# A minibinder for a Vibrionaceae lysozyme inhibitor domain

The target is a C-type lysozyme inhibitor domain-containing protein from Vibrionaceae.

Target sequence: MKRLLGVTMSASLLAACASPLPHQYACEDGQVFGAMVMSDYALIHVNDAEYELPRIRSASGAQYELEDGSVGLYTKGDDAMLVVGDLSFRECTLSR

Starting binder: GILIVNLGGSRFIVDLKDAKEREGKAYLSQKFSVIFDGKPHDLMIDYSKEPGRPPSIKLFDKNDNVVKSSEEDYSIERINQ

Here is the predicted structure of the unmutated complex.
């Protein structure tokens, strides 16, 4: 009787998943991005690119931007918008 | 021009030319140095670039604590003279 090593084959999937950040946002038009949102900065993974966005002082929600303004994450509660250059990820909601 | 900002029962009169502005992709932010309770504070207004969204206002003390916000009663009036 041969033992199945399906767990070993699943280890390849674990290695393939090593890059995603812990949280995911689901947006309009089926767009998604990965994130880790901290009090002083946010990490973003989108389209095989990664960004570290410092928090900026804001009157509306929590806002995180690169200094040159090229990438921004704008959150209120579980809702967010992500802008990467000319691309907008709108109506995003934190997935569980 | 002049903004008259009422926030939680307090009135702030500021000159738009003195605003420190930051224009981001989603917001235009204006910051004014004001005196509140005899001490310097920052009055910050974020205008959303999305249509139909009202501005958000916060008053920060020198330690970045929020003292007042637009969750209270507020108004903004612009005087263009």
């Amino acid at each position: 009787m041969k033992r199945l090593l399906g767990v070993t084959m699943s280890a390849s999937l674990l290695a393939a998943c090593a890059s995603p950040l812990p949280h995911q946002y689901a947006c309009e038009d089926g767009q998604v991005f990965g994130a880790m949102v901290m009090s002083d900065y946010a990490l973003i993974h989108v389209n095989d690119a990664e960004y570290e966005l410092p928090r900026i002082r804001s009157a509306s929600g929590a806002q995180y931007e690169l200094e040159d303004g090229s990438v921004g994450l704008y959150t209120k509660g579980d809702d967010a918008m992500l802008v990467v250059g000319d691309l907008s990820f709108r109506e995003c909601t934190l997935s569980r | 021009g002049i903004l008259i900002v009422n926030l939680g029962g307090s009135r702030f009169i500021v000159d738009l030319k003195d605003a420190k502005e930051r224009e981001g992709k989603a917001y235009l932010s204006q910051k004014f140095s004001v005196i509140f309770d005899g001490k310097p504070h920052d009055l910050m207004i974020d205008y959303s670039k999305e249509p139909g969204r009202p501005p958000s206002i916060k008053l920060f003390d020198k330690n970045d604590n929020v003292v007042k916000s637009s969750e209270e009663d507020y108004s903004i009036e612009r005087i263009n003279q």

Every structure and binding outcome here comes from calculation, not experiment.

## Around the target's R57–S60 loop and Y74

The first design makes the mutation K31D in the starting binder, replacing a strand lysine that lies near the like-charged target R57. The change is computed to be unfavorable, so the start remains the working design. An aspartate might be expected to attract the arginine, but the variant has no reliable placement on the target, and contacts cannot explain the result.

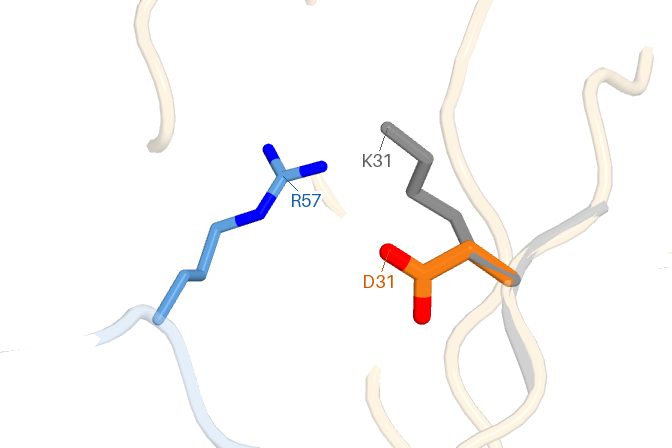
K31D beside target R57, with the old side chain in gray, the new one in orange and target residues in blue. Each close-up shows one of several predicted models, with close polar atoms joined by dashes; some don't hold up in repeat predictions, and the text doesn't count them.

A26V enlarges a binder loop alanine that rests against target Y74. The calculation disfavors it, and alanine stays. The resulting complex is uncertain, though a branched side chain may be too bulky beside the ring.

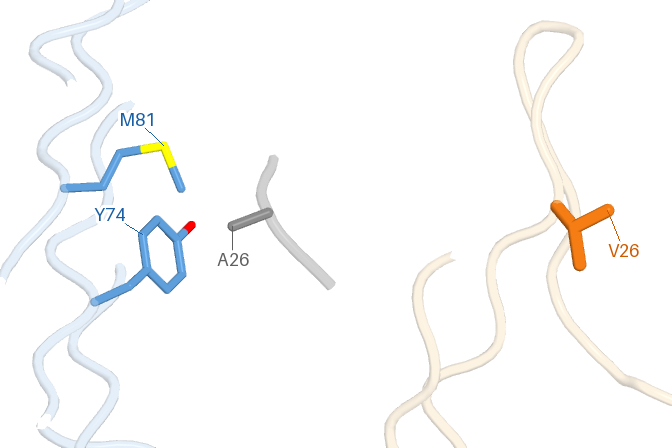
A26V with target Y74 and M81.

D46Y replaces a strand aspartate that lies against target A59 and S60, hydrogen bonding to their backbone and to target Q63. This design is disfavored and set aside. No dependable binding mode emerges. Tyrosine probably cannot reproduce the bonds that a compact carboxylate makes so close to the target backbone.

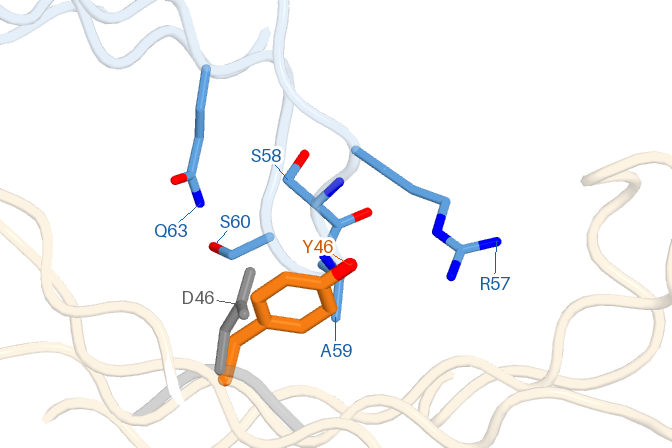
D46Y with target A59, S60 and Q63.

K25P alters a binder loop lysine that touches target S70 and V83 and hydrogen bonds to the backbone of target G85. The calculation strongly favors the mutation, which enters the working design. Proline gives up the hydrogen bond and settles against target G69, Y74 and V83. Its ring plausibly suits this largely nonpolar patch while stiffening the binder loop.

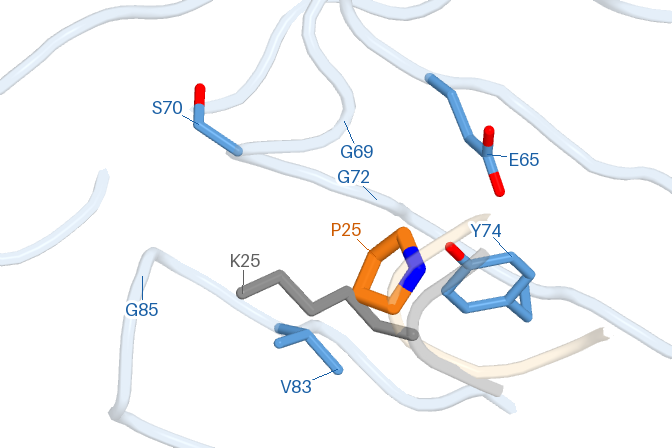
K25P with target G69, S70, Y74, V83 and G85.

## The aromatic contacts at target R57 and Q63

F60I exchanges a strand phenylalanine, which lies against target R57, for a branched aliphatic residue. The result is computed to be highly unfavorable, and phenylalanine is retained. The variant cannot be placed with confidence. A flat aromatic face may be the better partner for arginine.

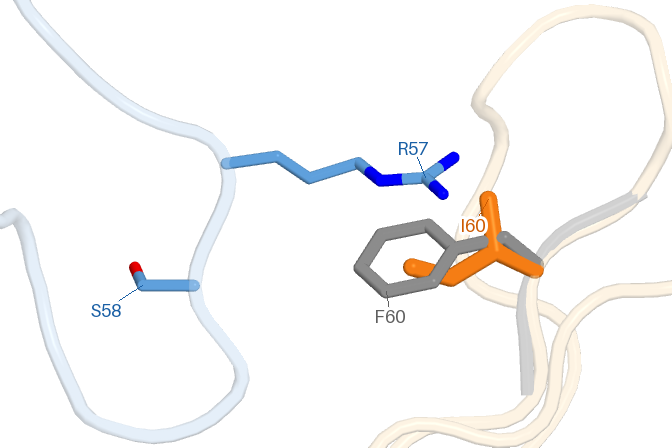
F60I with target R57 and S58.

F60W puts a larger aromatic ring at the same contact with target R57. It is strongly disfavored, leaving the working design unchanged. Its binding geometry is also uncertain, but the two substitutions together suggest that aromatic character is not enough and that the size and shape of phenylalanine matter.

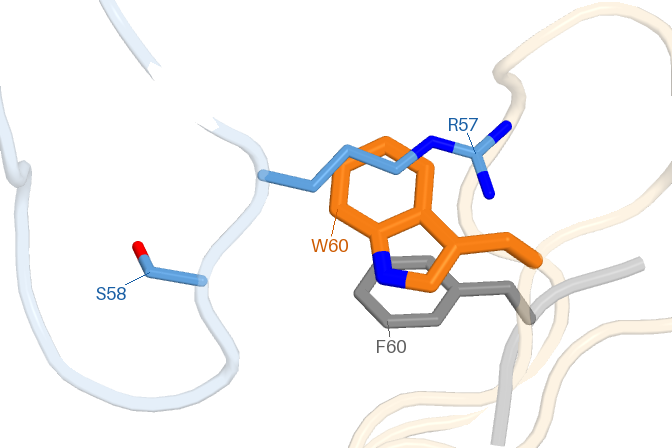
F60W with target R57 and S58.

Y27M removes a strand tyrosine that hydrogen bonds to target S60 and contacts target S60, Q63 and Y74. The calculation disfavors this design by a wide margin, so tyrosine stays. Methionine keeps only the contact with Y74, apparently lacking the breadth to span the site.

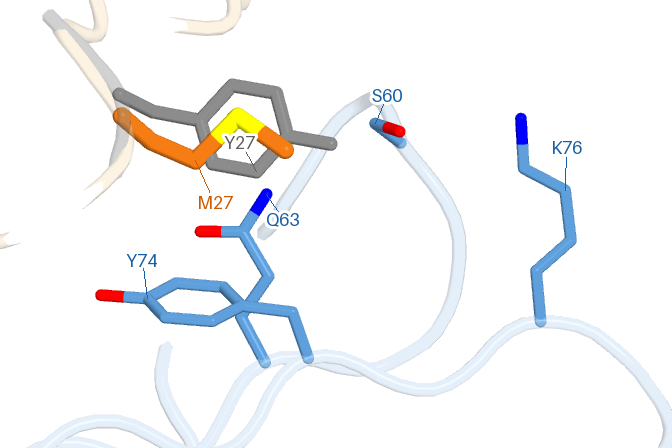
Y27M with target S60, Q63 and Y74.

In Y27D, the same tyrosine between target S60, Q63 and Y74 becomes a short acid. This is computed to be very unfavorable and is not kept. Aspartate hydrogen bonds to target Q63 and forms a salt bridge with target K76, but binder R22, P25 and D42 lose their packing against target I56, G69 and R57, respectively. The new polar bonds seem to come at the expense of the wider fit.

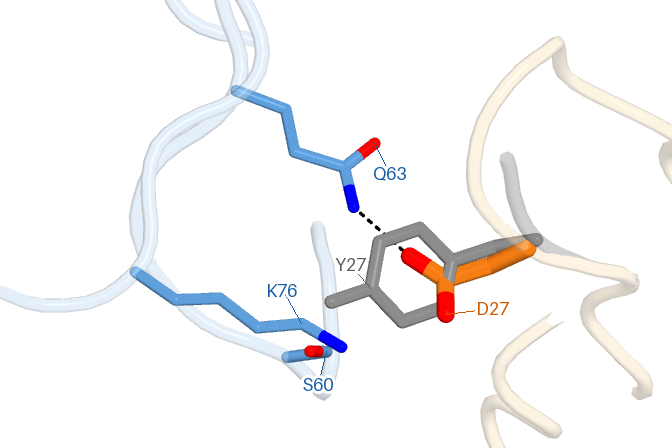
Y27D with target S60, Q63 and K76.

## Along target A59, K76 and V83

The next design combines two strand mutations, K31V and S56D. The lysine sits near target R57, and the serine lies against target A59 and S60. The pair is favored by the calculation, and both join the working design. Binder V31 only grazes R57, while binder D56 keeps the serine's contacts, hydrogen bonds to S60 and forms a salt bridge with target K76. Relief of charge repulsion and the new bonds could each contribute, but this design does not separate them.

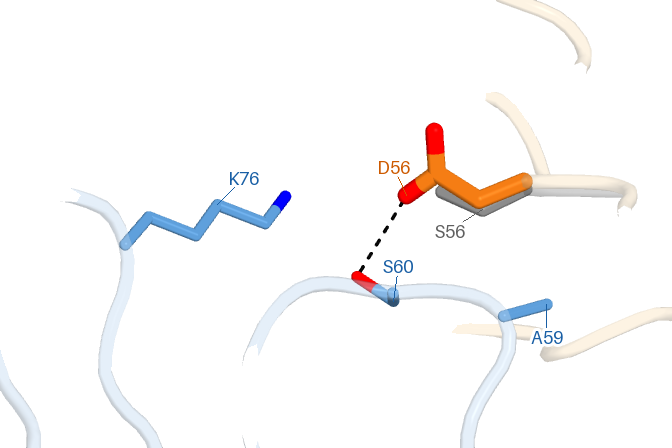
S56D with target A59, S60 and K76.

P25F places an aromatic side chain where the loop proline meets target G69, Y74 and V83. The mutation is computed to be unfavorable, so proline remains. Phenylalanine keeps Y74 and V83 but loses G69. Elsewhere, binder R22 leaves target I56, binder Y27 loses its hydrogen bond to target S60, and binder E50 trades a salt bridge with target R90 for proximity to the like-charged target E91. Although binder D64 gains contact with target R57, the larger ring appears to unsettle the interface.

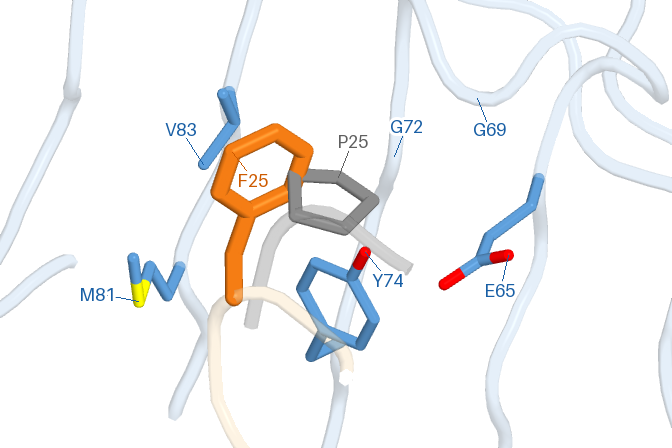
P25F with target G69, Y74 and V83.

M44S shortens a strand methionine that runs along target R57, S58 and A59. The calculation disfavors the change, and methionine is kept. Serine scarcely reaches A59. Binder D64 again gains packing against R57, but this probably does not replace the surface that methionine covers.

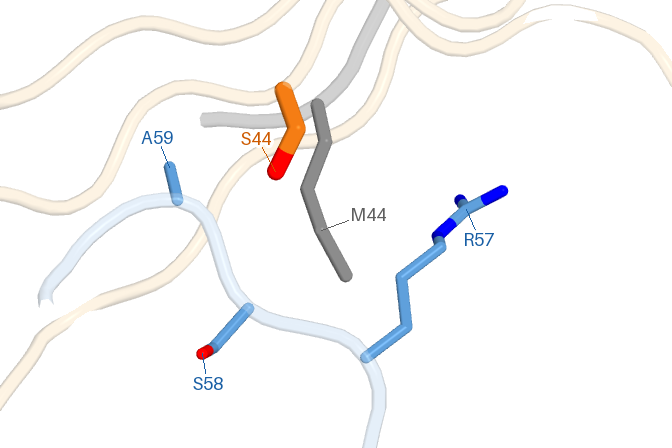
M44S with target R57, S58 and A59.

P25I and D56S come together, replacing the proline against target G69, Y74 and V83 and the aspartate bonded to target S60 and K76. The combination is strongly disfavored, and neither mutation is carried forward. No trustworthy arrangement of the complex is found. A looser loop, the missing salt bridge or both could be responsible.

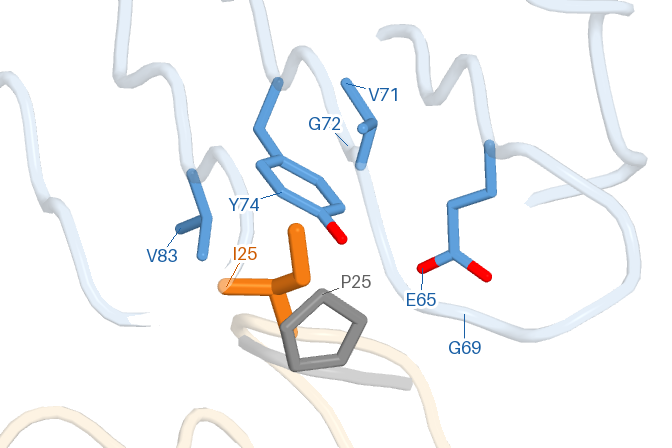
P25I with target G69, Y74 and V83.

## The polar strand at target Q63 and E65

G24N adds an amide side chain to a strand position just before the binder loop, where glycine makes only glancing contact with target E65. It is computed to be favorable and becomes part of the working design. Asparagine hydrogen bonds to target Q63 and E65 and leans on target Y74, while binder D64 gains packing against target R57. These gains presumably outweigh the losses: binder R22 leaves target I56, and binder Y27 gives up its hydrogen bond to target S60 and its contact with Y74.

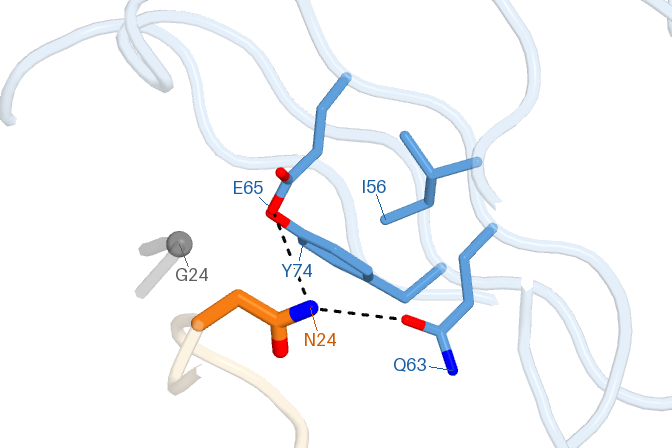
G24N with target Q63, E65 and Y74.

Y27L substitutes leucine for the tyrosine, which now rests against target S60 and Q63. The calculation strongly disfavors it, and the working design stands. The variant's position on the target is unresolved. Since the hydrogen bond to S60 is already absent, the tyrosine's value likely lies largely in the shape and reach of its ring.

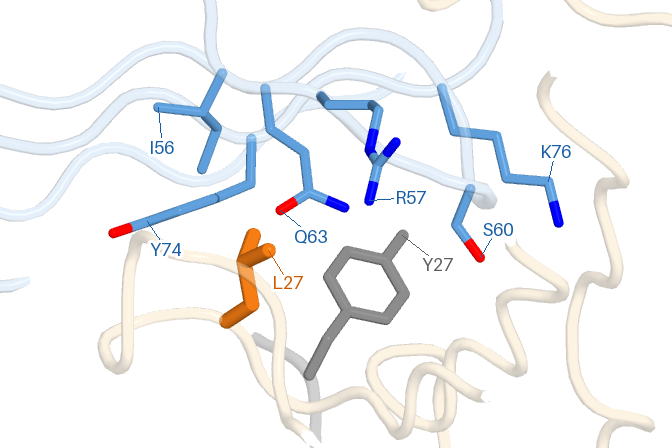
Y27L with target S60, Q63 and Y74.

Y27D is now made alongside binder N24, V31 and D56, again removing the ring from target S60 and Q63. It is computed to be highly unfavorable, and tyrosine is retained. This time no reliable complex is predicted. As before, an acid seems a poor substitute for broad aromatic packing.

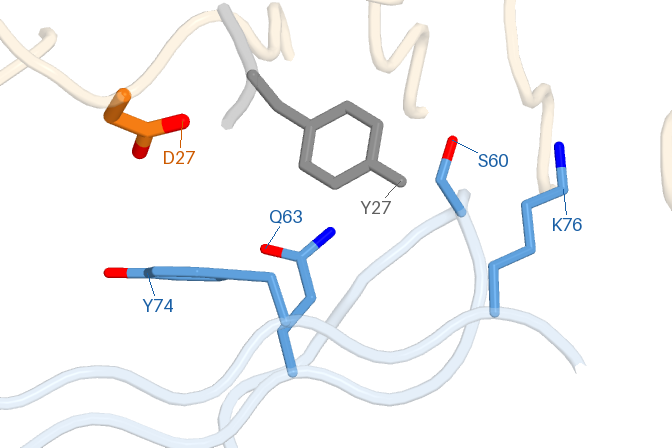
Y27D with target S60, Q63, Y74 and K76.

N24L swaps the asparagine that bonds to target Q63 and E65 and touches target Y74 for a nonpolar residue of similar size. The design is heavily disfavored, so asparagine stays. Leucine only brushes these residues, which suggests that the position depends on hydrogen bonding more than on filling space.

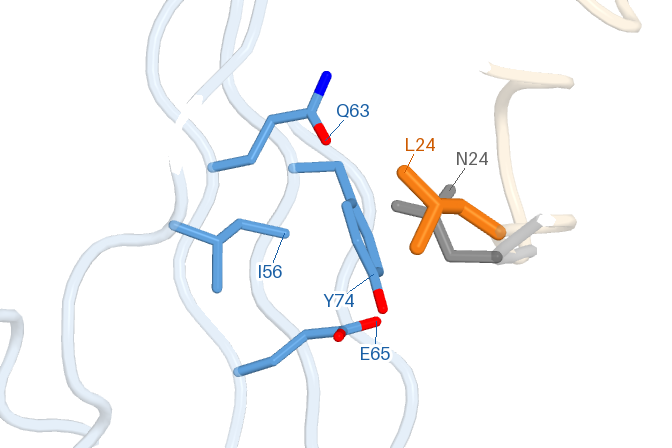
N24L with target Q63, E65 and Y74.

## The whole interface

The best design of the series carries G24N, K25P, K31V and S56D. It is computed to be far more favorable than the start, and its interface is predicted with confidence.

Final binder: GILIVNLGGSRFIVDLKDAKERENPAYLSQVFSVIFDGKPHDLMIDYSKEPGRPPDIKLFDKNDNVVKSSEEDYSIERINQ

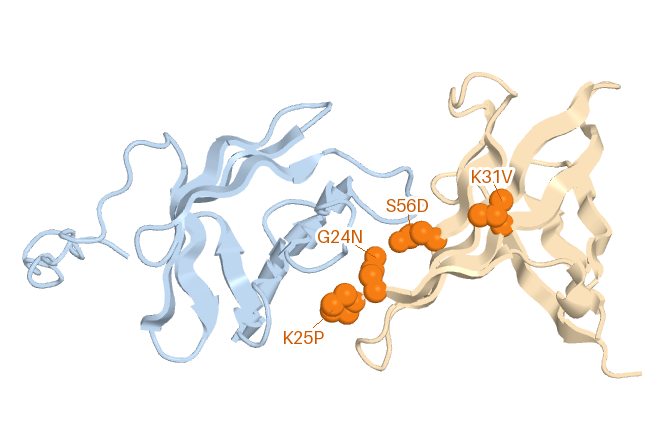
The final complex, with the target in pale blue, the binder in pale orange and the side chains that differ from the start as orange spheres.

The predictions favor a binder that closely covers the target's R57–S60 loop, with a phenyl ring at binder position 60, a long nonpolar side chain at 44 and a compact acid at 46 to bond to the loop's backbone. Binder D42 and D64 form salt bridges with target R57, although neither is varied here. Aspartate at binder position 56, reaching target K76, is favored together with valine at 31.

Against the target strands bearing Q63, E65, Y74 and V83, the predictions favor a hydrogen-bonding amide at binder position 24, proline at 25, a small alanine at 26 and tyrosine at 27. They argue against added bulk at 26, 46 or 60, phenylalanine at 25, a short side chain at 44, leucine at 24 and loss of the ring at 27 or 60. Acids at 27 and 31 are also disfavored despite nearby positive target residues, so charge pairing appears useful only where the surrounding fit is preserved.